# Substitutions in a minibinder against a Halosolutus universal stress protein

The target is a universal stress protein from Halosolutus, or possibly one domain of it.

Target sequence: MDTILVPVPGHDKWSKETAEVLADIETDPEVFLLYTFTDEDVSTTSDNLGQSPESVDLDELASRKSAVRMASRALETAGIETNVVGASGDEDRGDAILSTIDDVDADRAYIFSRKRSPVGKAVFGSAIQDVLFESPVPIVVVPLAAV

Starting binder: SKEEIVIEAAEKLIEKIQEKLKEKGFKGLTIYPRPGNTEQALILIRLAIELFKDFLTKEDIQEQIDILKVAAEYDPEFNDVIAELEELKAQ

All structures and binding effects here are computed predictions, not measurements.

## Step 1: K27M

Problem: The binder's loop residue K27 rests against target P136 and V137. Is K27M predicted to weaken or strengthen the binder's grip?

Solution: To weaken it, so the starting design remains the running best. No reliable binding arrangement emerges. Methionine keeps lysine's length but lacks its charged tip, which suggests that this loop prefers a polar side chain.

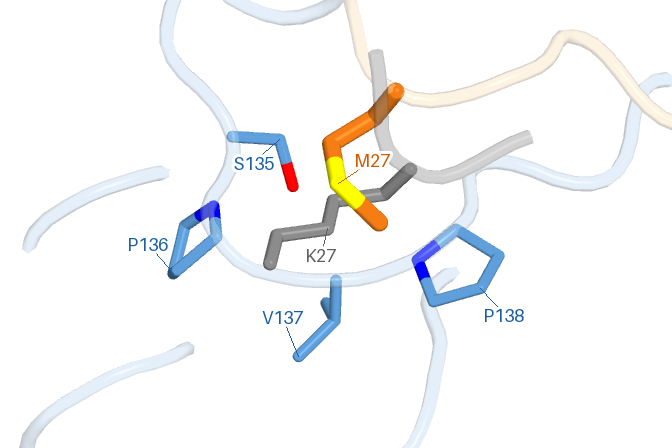
K27M beside target S135 to P138, with the old side chain gray, the new one orange and target residues blue. Each close-up shows one of several predicted models, with close polar atoms joined by dashes; the text counts only contacts that most of the models share.

## Step 2: K27W

Problem: If K27W, replacing the same lysine beside target P136 and V137, were the only difference from the running best, would predicted binding remain the same?

Solution: No, it would decrease, and the substitution is dropped. The binder's placement is again uncertain. A large, mostly nonpolar ring system seems no better a substitute for lysine than methionine.

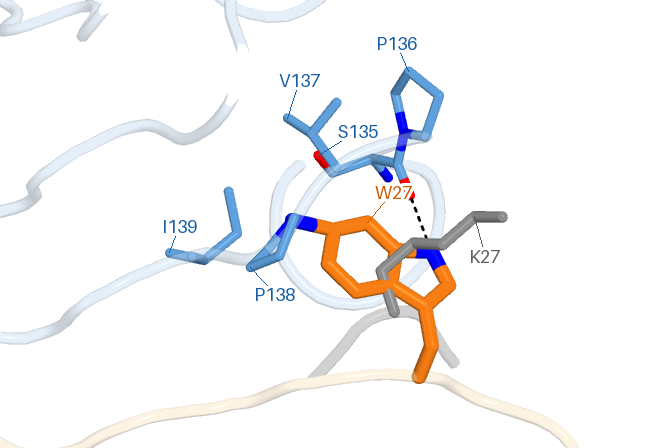
K27W beside target S135 to I139.

## Step 3: R46I

Problem: R46, in the binder's second helix, sits near the like charge of target K115. Does R46I reduce predicted affinity?

Solution: No, it leaves it about as is, and R46 stays. Isoleucine makes no consistent contact with the target. Removing a positive charge could relieve repulsion, but that repulsion apparently costs little.

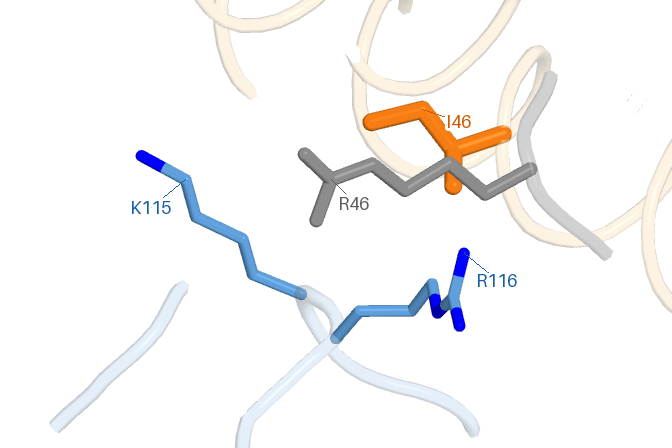
R46I near target K115 and R116.

## Step 4: Y32V

Problem: Y32, on the binder's strand, lies against target V21 and I25, hydrogen-bonds to target D24 and pairs its backbone with target V141. Does Y32V impair modelled binding?

Solution: Yes, it does, so Y32 is retained. The complex cannot be modelled with confidence. Valine suits strands, but is probably too short to reach the target helix bearing V21 and I25.

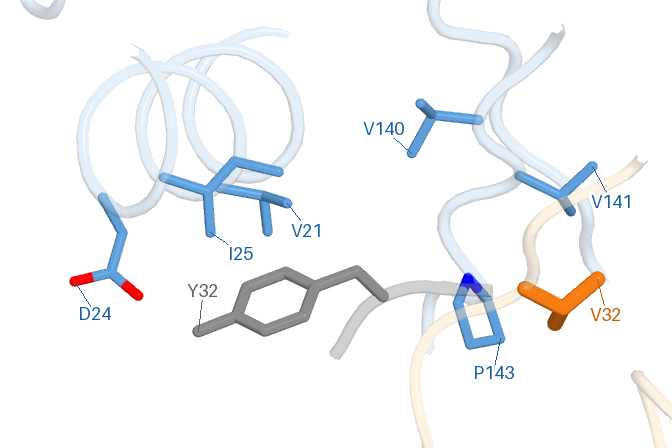
Y32V, laid onto the earlier design's pose, with target V21, D24, I25 and V141.

## Step 5: L51K

Problem: L51, in the binder's second helix, leans on target Q129. What would you expect from L51K?

Solution: Expect weaker binding; leucine stays. The prediction yields no dependable pose. Lysine may bring a charge into a spot better filled by a nonpolar side chain.

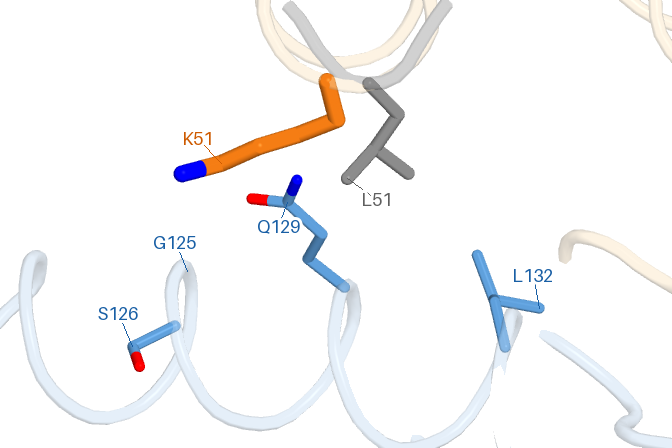
L51K, laid onto the earlier design's pose, near target Q129 and L132.

## Step 6: Q40E

Problem: Q40, in the binder's second helix, only grazes target P143 and A145. Does Q40E weaken or strengthen the predicted grip?

Solution: Neither, it is essentially unchanged, and Q40 remains. Glutamate settles against target P143. The two side chains are similar in shape, and the added charge finds no evident partner.

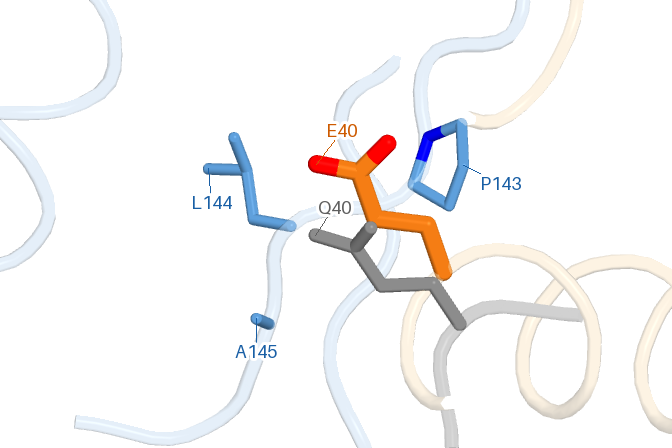
Q40E near target P143, L144 and A145.

## Step 7: K27N

Problem: With K27N as the only change, replacing the binder lysine that touches target P136 and V137, would computed binding remain the same?

Solution: Yes, roughly, so the running best keeps lysine. Asparagine touches target P136 and hydrogen-bonds to the backbone of target S135 and P136. Unlike methionine and tryptophan, it is tolerated, suggesting that polarity matters more here than positive charge.

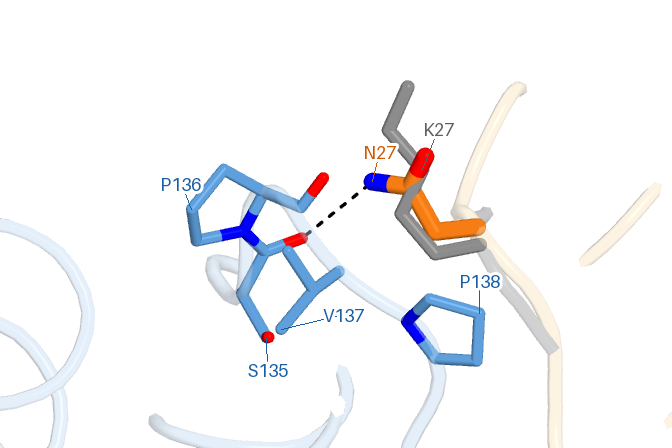
K27N beside target S135 to P138.

## Step 8: Y32M

Problem: Binder Y32 contacts target V21, D24 and I25 through its side chain and V141 through its backbone. Does Y32M reduce predicted affinity?

Solution: No, it stays about level, and tyrosine is kept. Methionine preserves the backbone bond and lies against target I25 and V140. The D24 hydrogen bond thus looks dispensable, provided the side chain has the nonpolar reach that valine lacks.

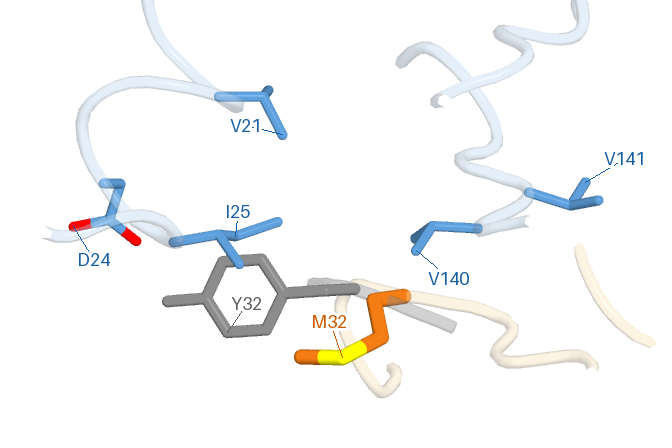
Y32M with target V21, D24, I25, V140 and V141.

## Step 9: K27Y

Problem: Does K27Y, exchanging the binder lysine next to target P136 and V137 for tyrosine, impair predicted binding?

Solution: Yes, and it is set aside. No trustworthy pose is found. Despite its hydroxyl, tyrosine is largely a hydrophobic ring, which fits the inference that this position favors polar, nonaromatic residues.

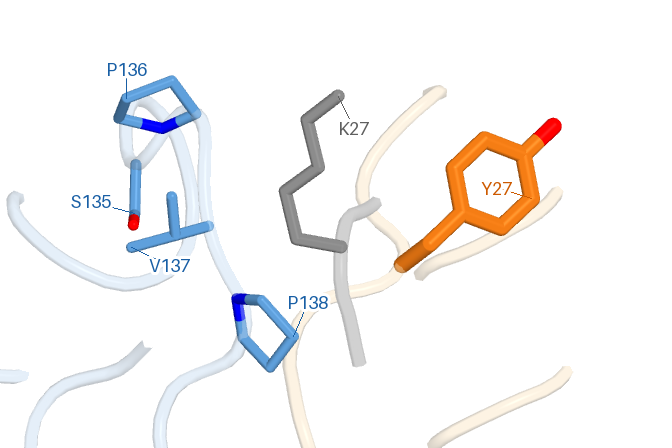
K27Y beside target S135 to P138.

## Step 10: F26G

Problem: The binder's loop residue F26 sits against target F133. What would you expect from F26G?

Solution: Expect much stronger binding; this becomes the running best. Glycine only brushes target L132 and F133, but binder L21 now meets target L132, and binder I43 trades target K115 for A146. The ring may have crowded this patch, or glycine may let the loop turn more comfortably. A residue can touch the target without helping.

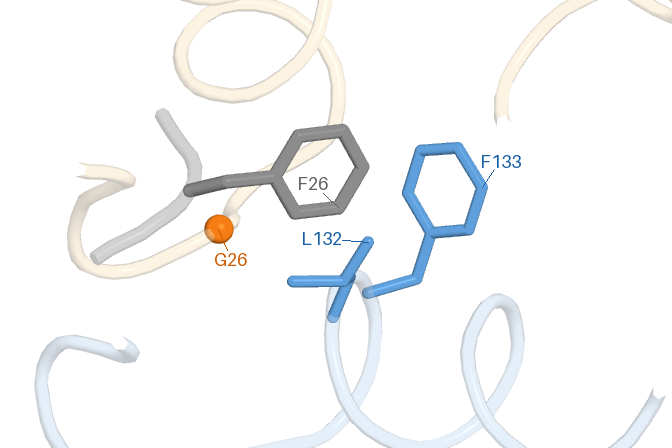
F26G near target L132 and F133.

## Step 11: I43G

Problem: In the running best, which now carries F26G, second-helix residue I43 contacts target A145 and A146. Does I43G weaken or strengthen the modelled grip?

Solution: It weakens it, so I43 stays. Glycine has no lasting target contact, and binder L47 loses target F124, although binder I31 gains target V141. The substitution probably removes useful nonpolar surface and may loosen the helix.

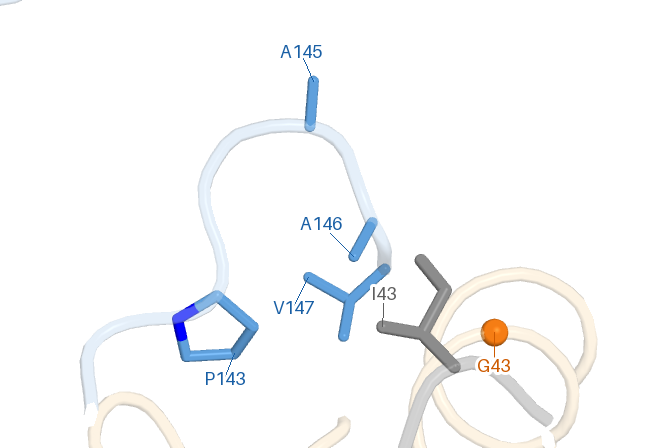
I43G near target P143, A145, A146 and V147.

## Step 12: F55H

Problem: The binder's loop residue F55 lies against target F133. If F55H were the only difference from the running best, would predicted binding remain the same?

Solution: No, it would increase, and F26G + F55H becomes the running best. Histidine still rests on target F133, so the contacts do not explain the gain. A smaller, more polar ring may simply suit this spot better.

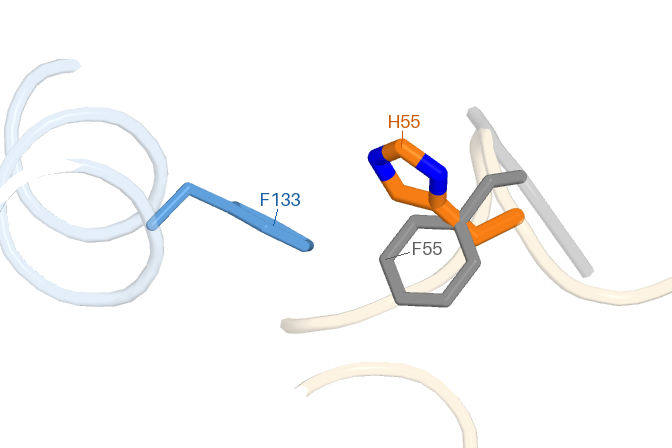
F55H beside target F133.

## Step 13: T30V

Problem: T30, on the binder's strand, forms backbone hydrogen bonds with target I139 and V141 and touches target V140. Does T30V reduce predicted affinity?

Solution: Yes, sharply, and threonine is retained. Valine keeps those contacts, but the pose shifts. Binder Y32 loses target V21 and V142, and binder P33 loses target A146, while binder I31 and I43 pick up target V141 and K115, respectively. Since valine nearly matches threonine's shape, the hydroxyl may matter, though the contacts do not show how.

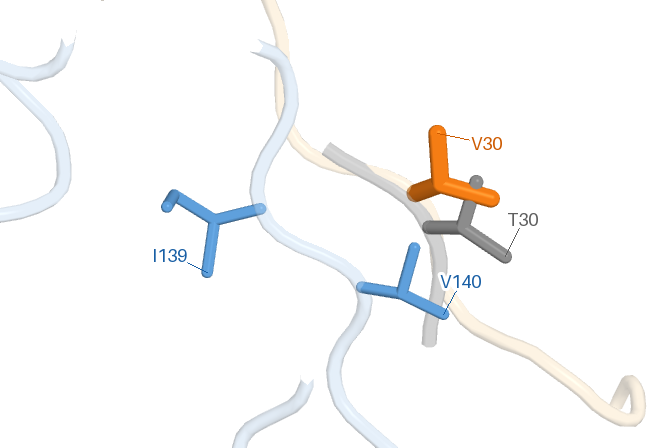
T30V beside target I139 and V140.

## Step 14: K53G

Problem: K53, in a binder loop, makes only glancing contact with target Q129. Does K53G impair computed binding?

Solution: Yes, severely, so K53 stays. Glycine holds no contact of its own. Binder I31 gains target P143, but binder Y32 loses target V142, and binder P33 and Q40 both lose target A146. So slight an original contact hardly explains this; added flexibility after the second helix may unsettle the interface.

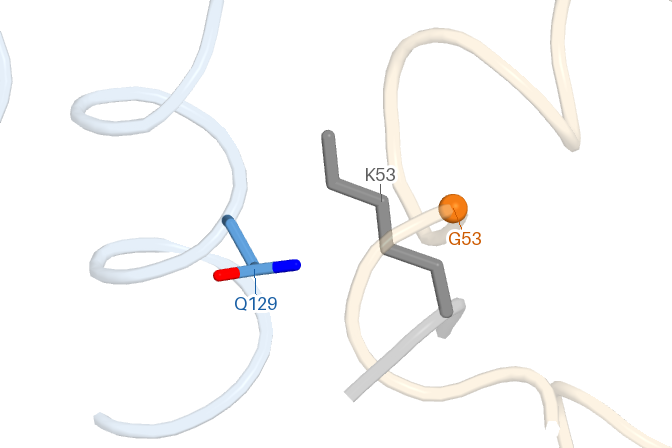
K53G near target Q129.

## Step 15: G28W

Problem: G28, just before the binder's strand, makes a backbone hydrogen bond with target I139. What would you expect from G28W?

Solution: Expect far weaker binding; glycine is kept. Tryptophan lies against target P138, the I139 bond disappears and the pose moves. Binder L21 loses target L132, and binder P33 and Q40 lose target A146. A bulky ring probably fits poorly where the two backbones meet.

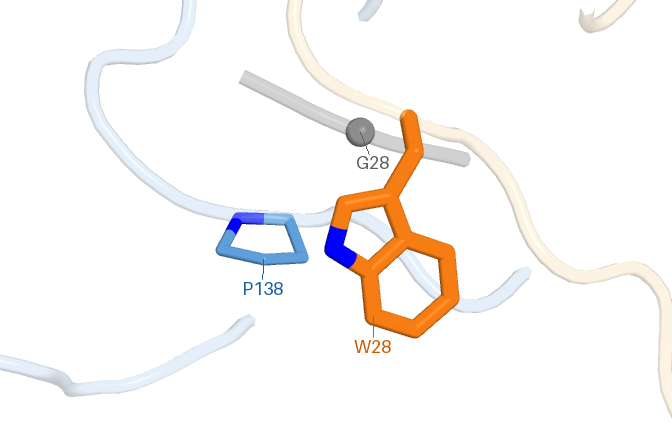
G28W beside target P138.

## Step 16: G28Y

Problem: Does G28Y, at the same binder glycine bonded to target I139, weaken or strengthen the predicted grip?

Solution: It weakens it greatly and is not carried forward. The backbone bond survives and binder I31 gains target V141, but binder T30, Y32 and P33 lose target V140, V21 and A146, respectively. Both aromatic replacements disturb contacts elsewhere, suggesting that this position needs glycine's small size or backbone freedom.

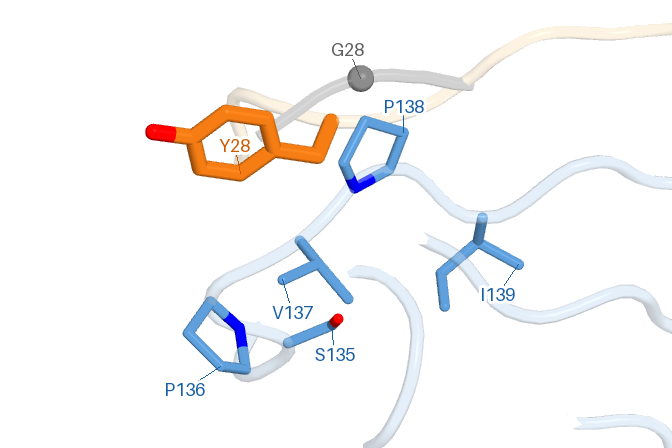
G28Y beside target S135 to I139.

## Step 17: L29N

Problem: L29, on the binder's strand, rests against target V141. With L29N as the only difference from the running best, would predicted binding remain the same?

Solution: No, it would fall steeply, so L29 stays. The pose shifts, with binder N29 and I31 bonding to the backbone of target I139, and I31 also engaging target V140 and V141. Binder G28 loses its I139 bond, while binder L21 and K27 lose target L132 and V137. Leucine's hydrophobic contact likely holds the paired strands in register.

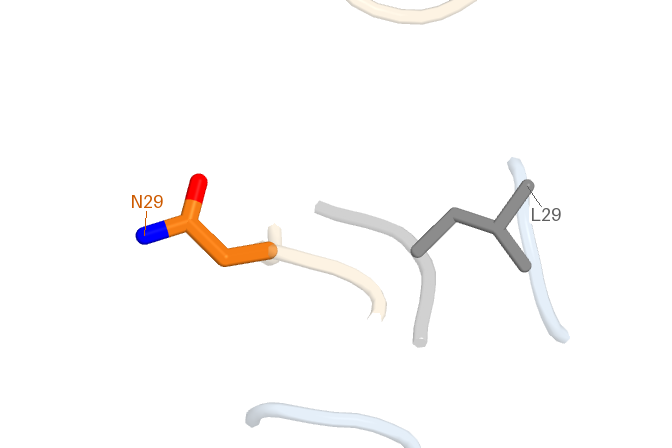
L29N, with the old binder laid onto the new pose and no target residue close enough to draw.

## The final design

The best design overall carries F26G + F55H. It is predicted to bind far better than the start, with a confidently modelled interface.

Final binder: SKEEIVIEAAEKLIEKIQEKLKEKGGKGLTIYPRPGNTEQALILIRLAIELFKDHLTKEDIQEQIDILKVAAEYDPEFNDVIAELEELKAQ

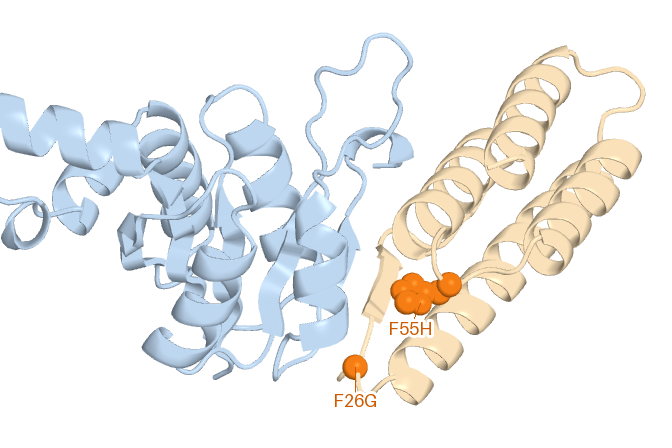
The final complex, with the target pale blue, the binder pale orange and the side chains that differ from the start as orange spheres.

## What this target wants from a binder

The predictions favor a binder that pairs with the target's I139 to V141 strand through the backbones of G28, T30 and Y32. Along this stretch of the binder, they prefer glycine at 28, hydrophobic leucine at 29, threonine at 30, and tyrosine or methionine at 32 to reach target I25. Binder position 27 does best with polar lysine or asparagine beside target P136.

The binder's second helix supplies nonpolar contacts: I43 against target P143, A145 and A146, L47 against target F124, V141 and P143, and L51 against target I128 and L132. Binder L21, K24, F52 and H55 surround target F133, where glycine at 26 and histidine at 55 each outperform phenylalanine in the models.

The predictions disfavor methionine or aromatic rings at binder position 27, bulky rings at 28, asparagine at 29, valine at 30 or 32, lysine at 51, and glycine at 43 or 53. The charge changes tried at 40 and 46 make little predicted difference.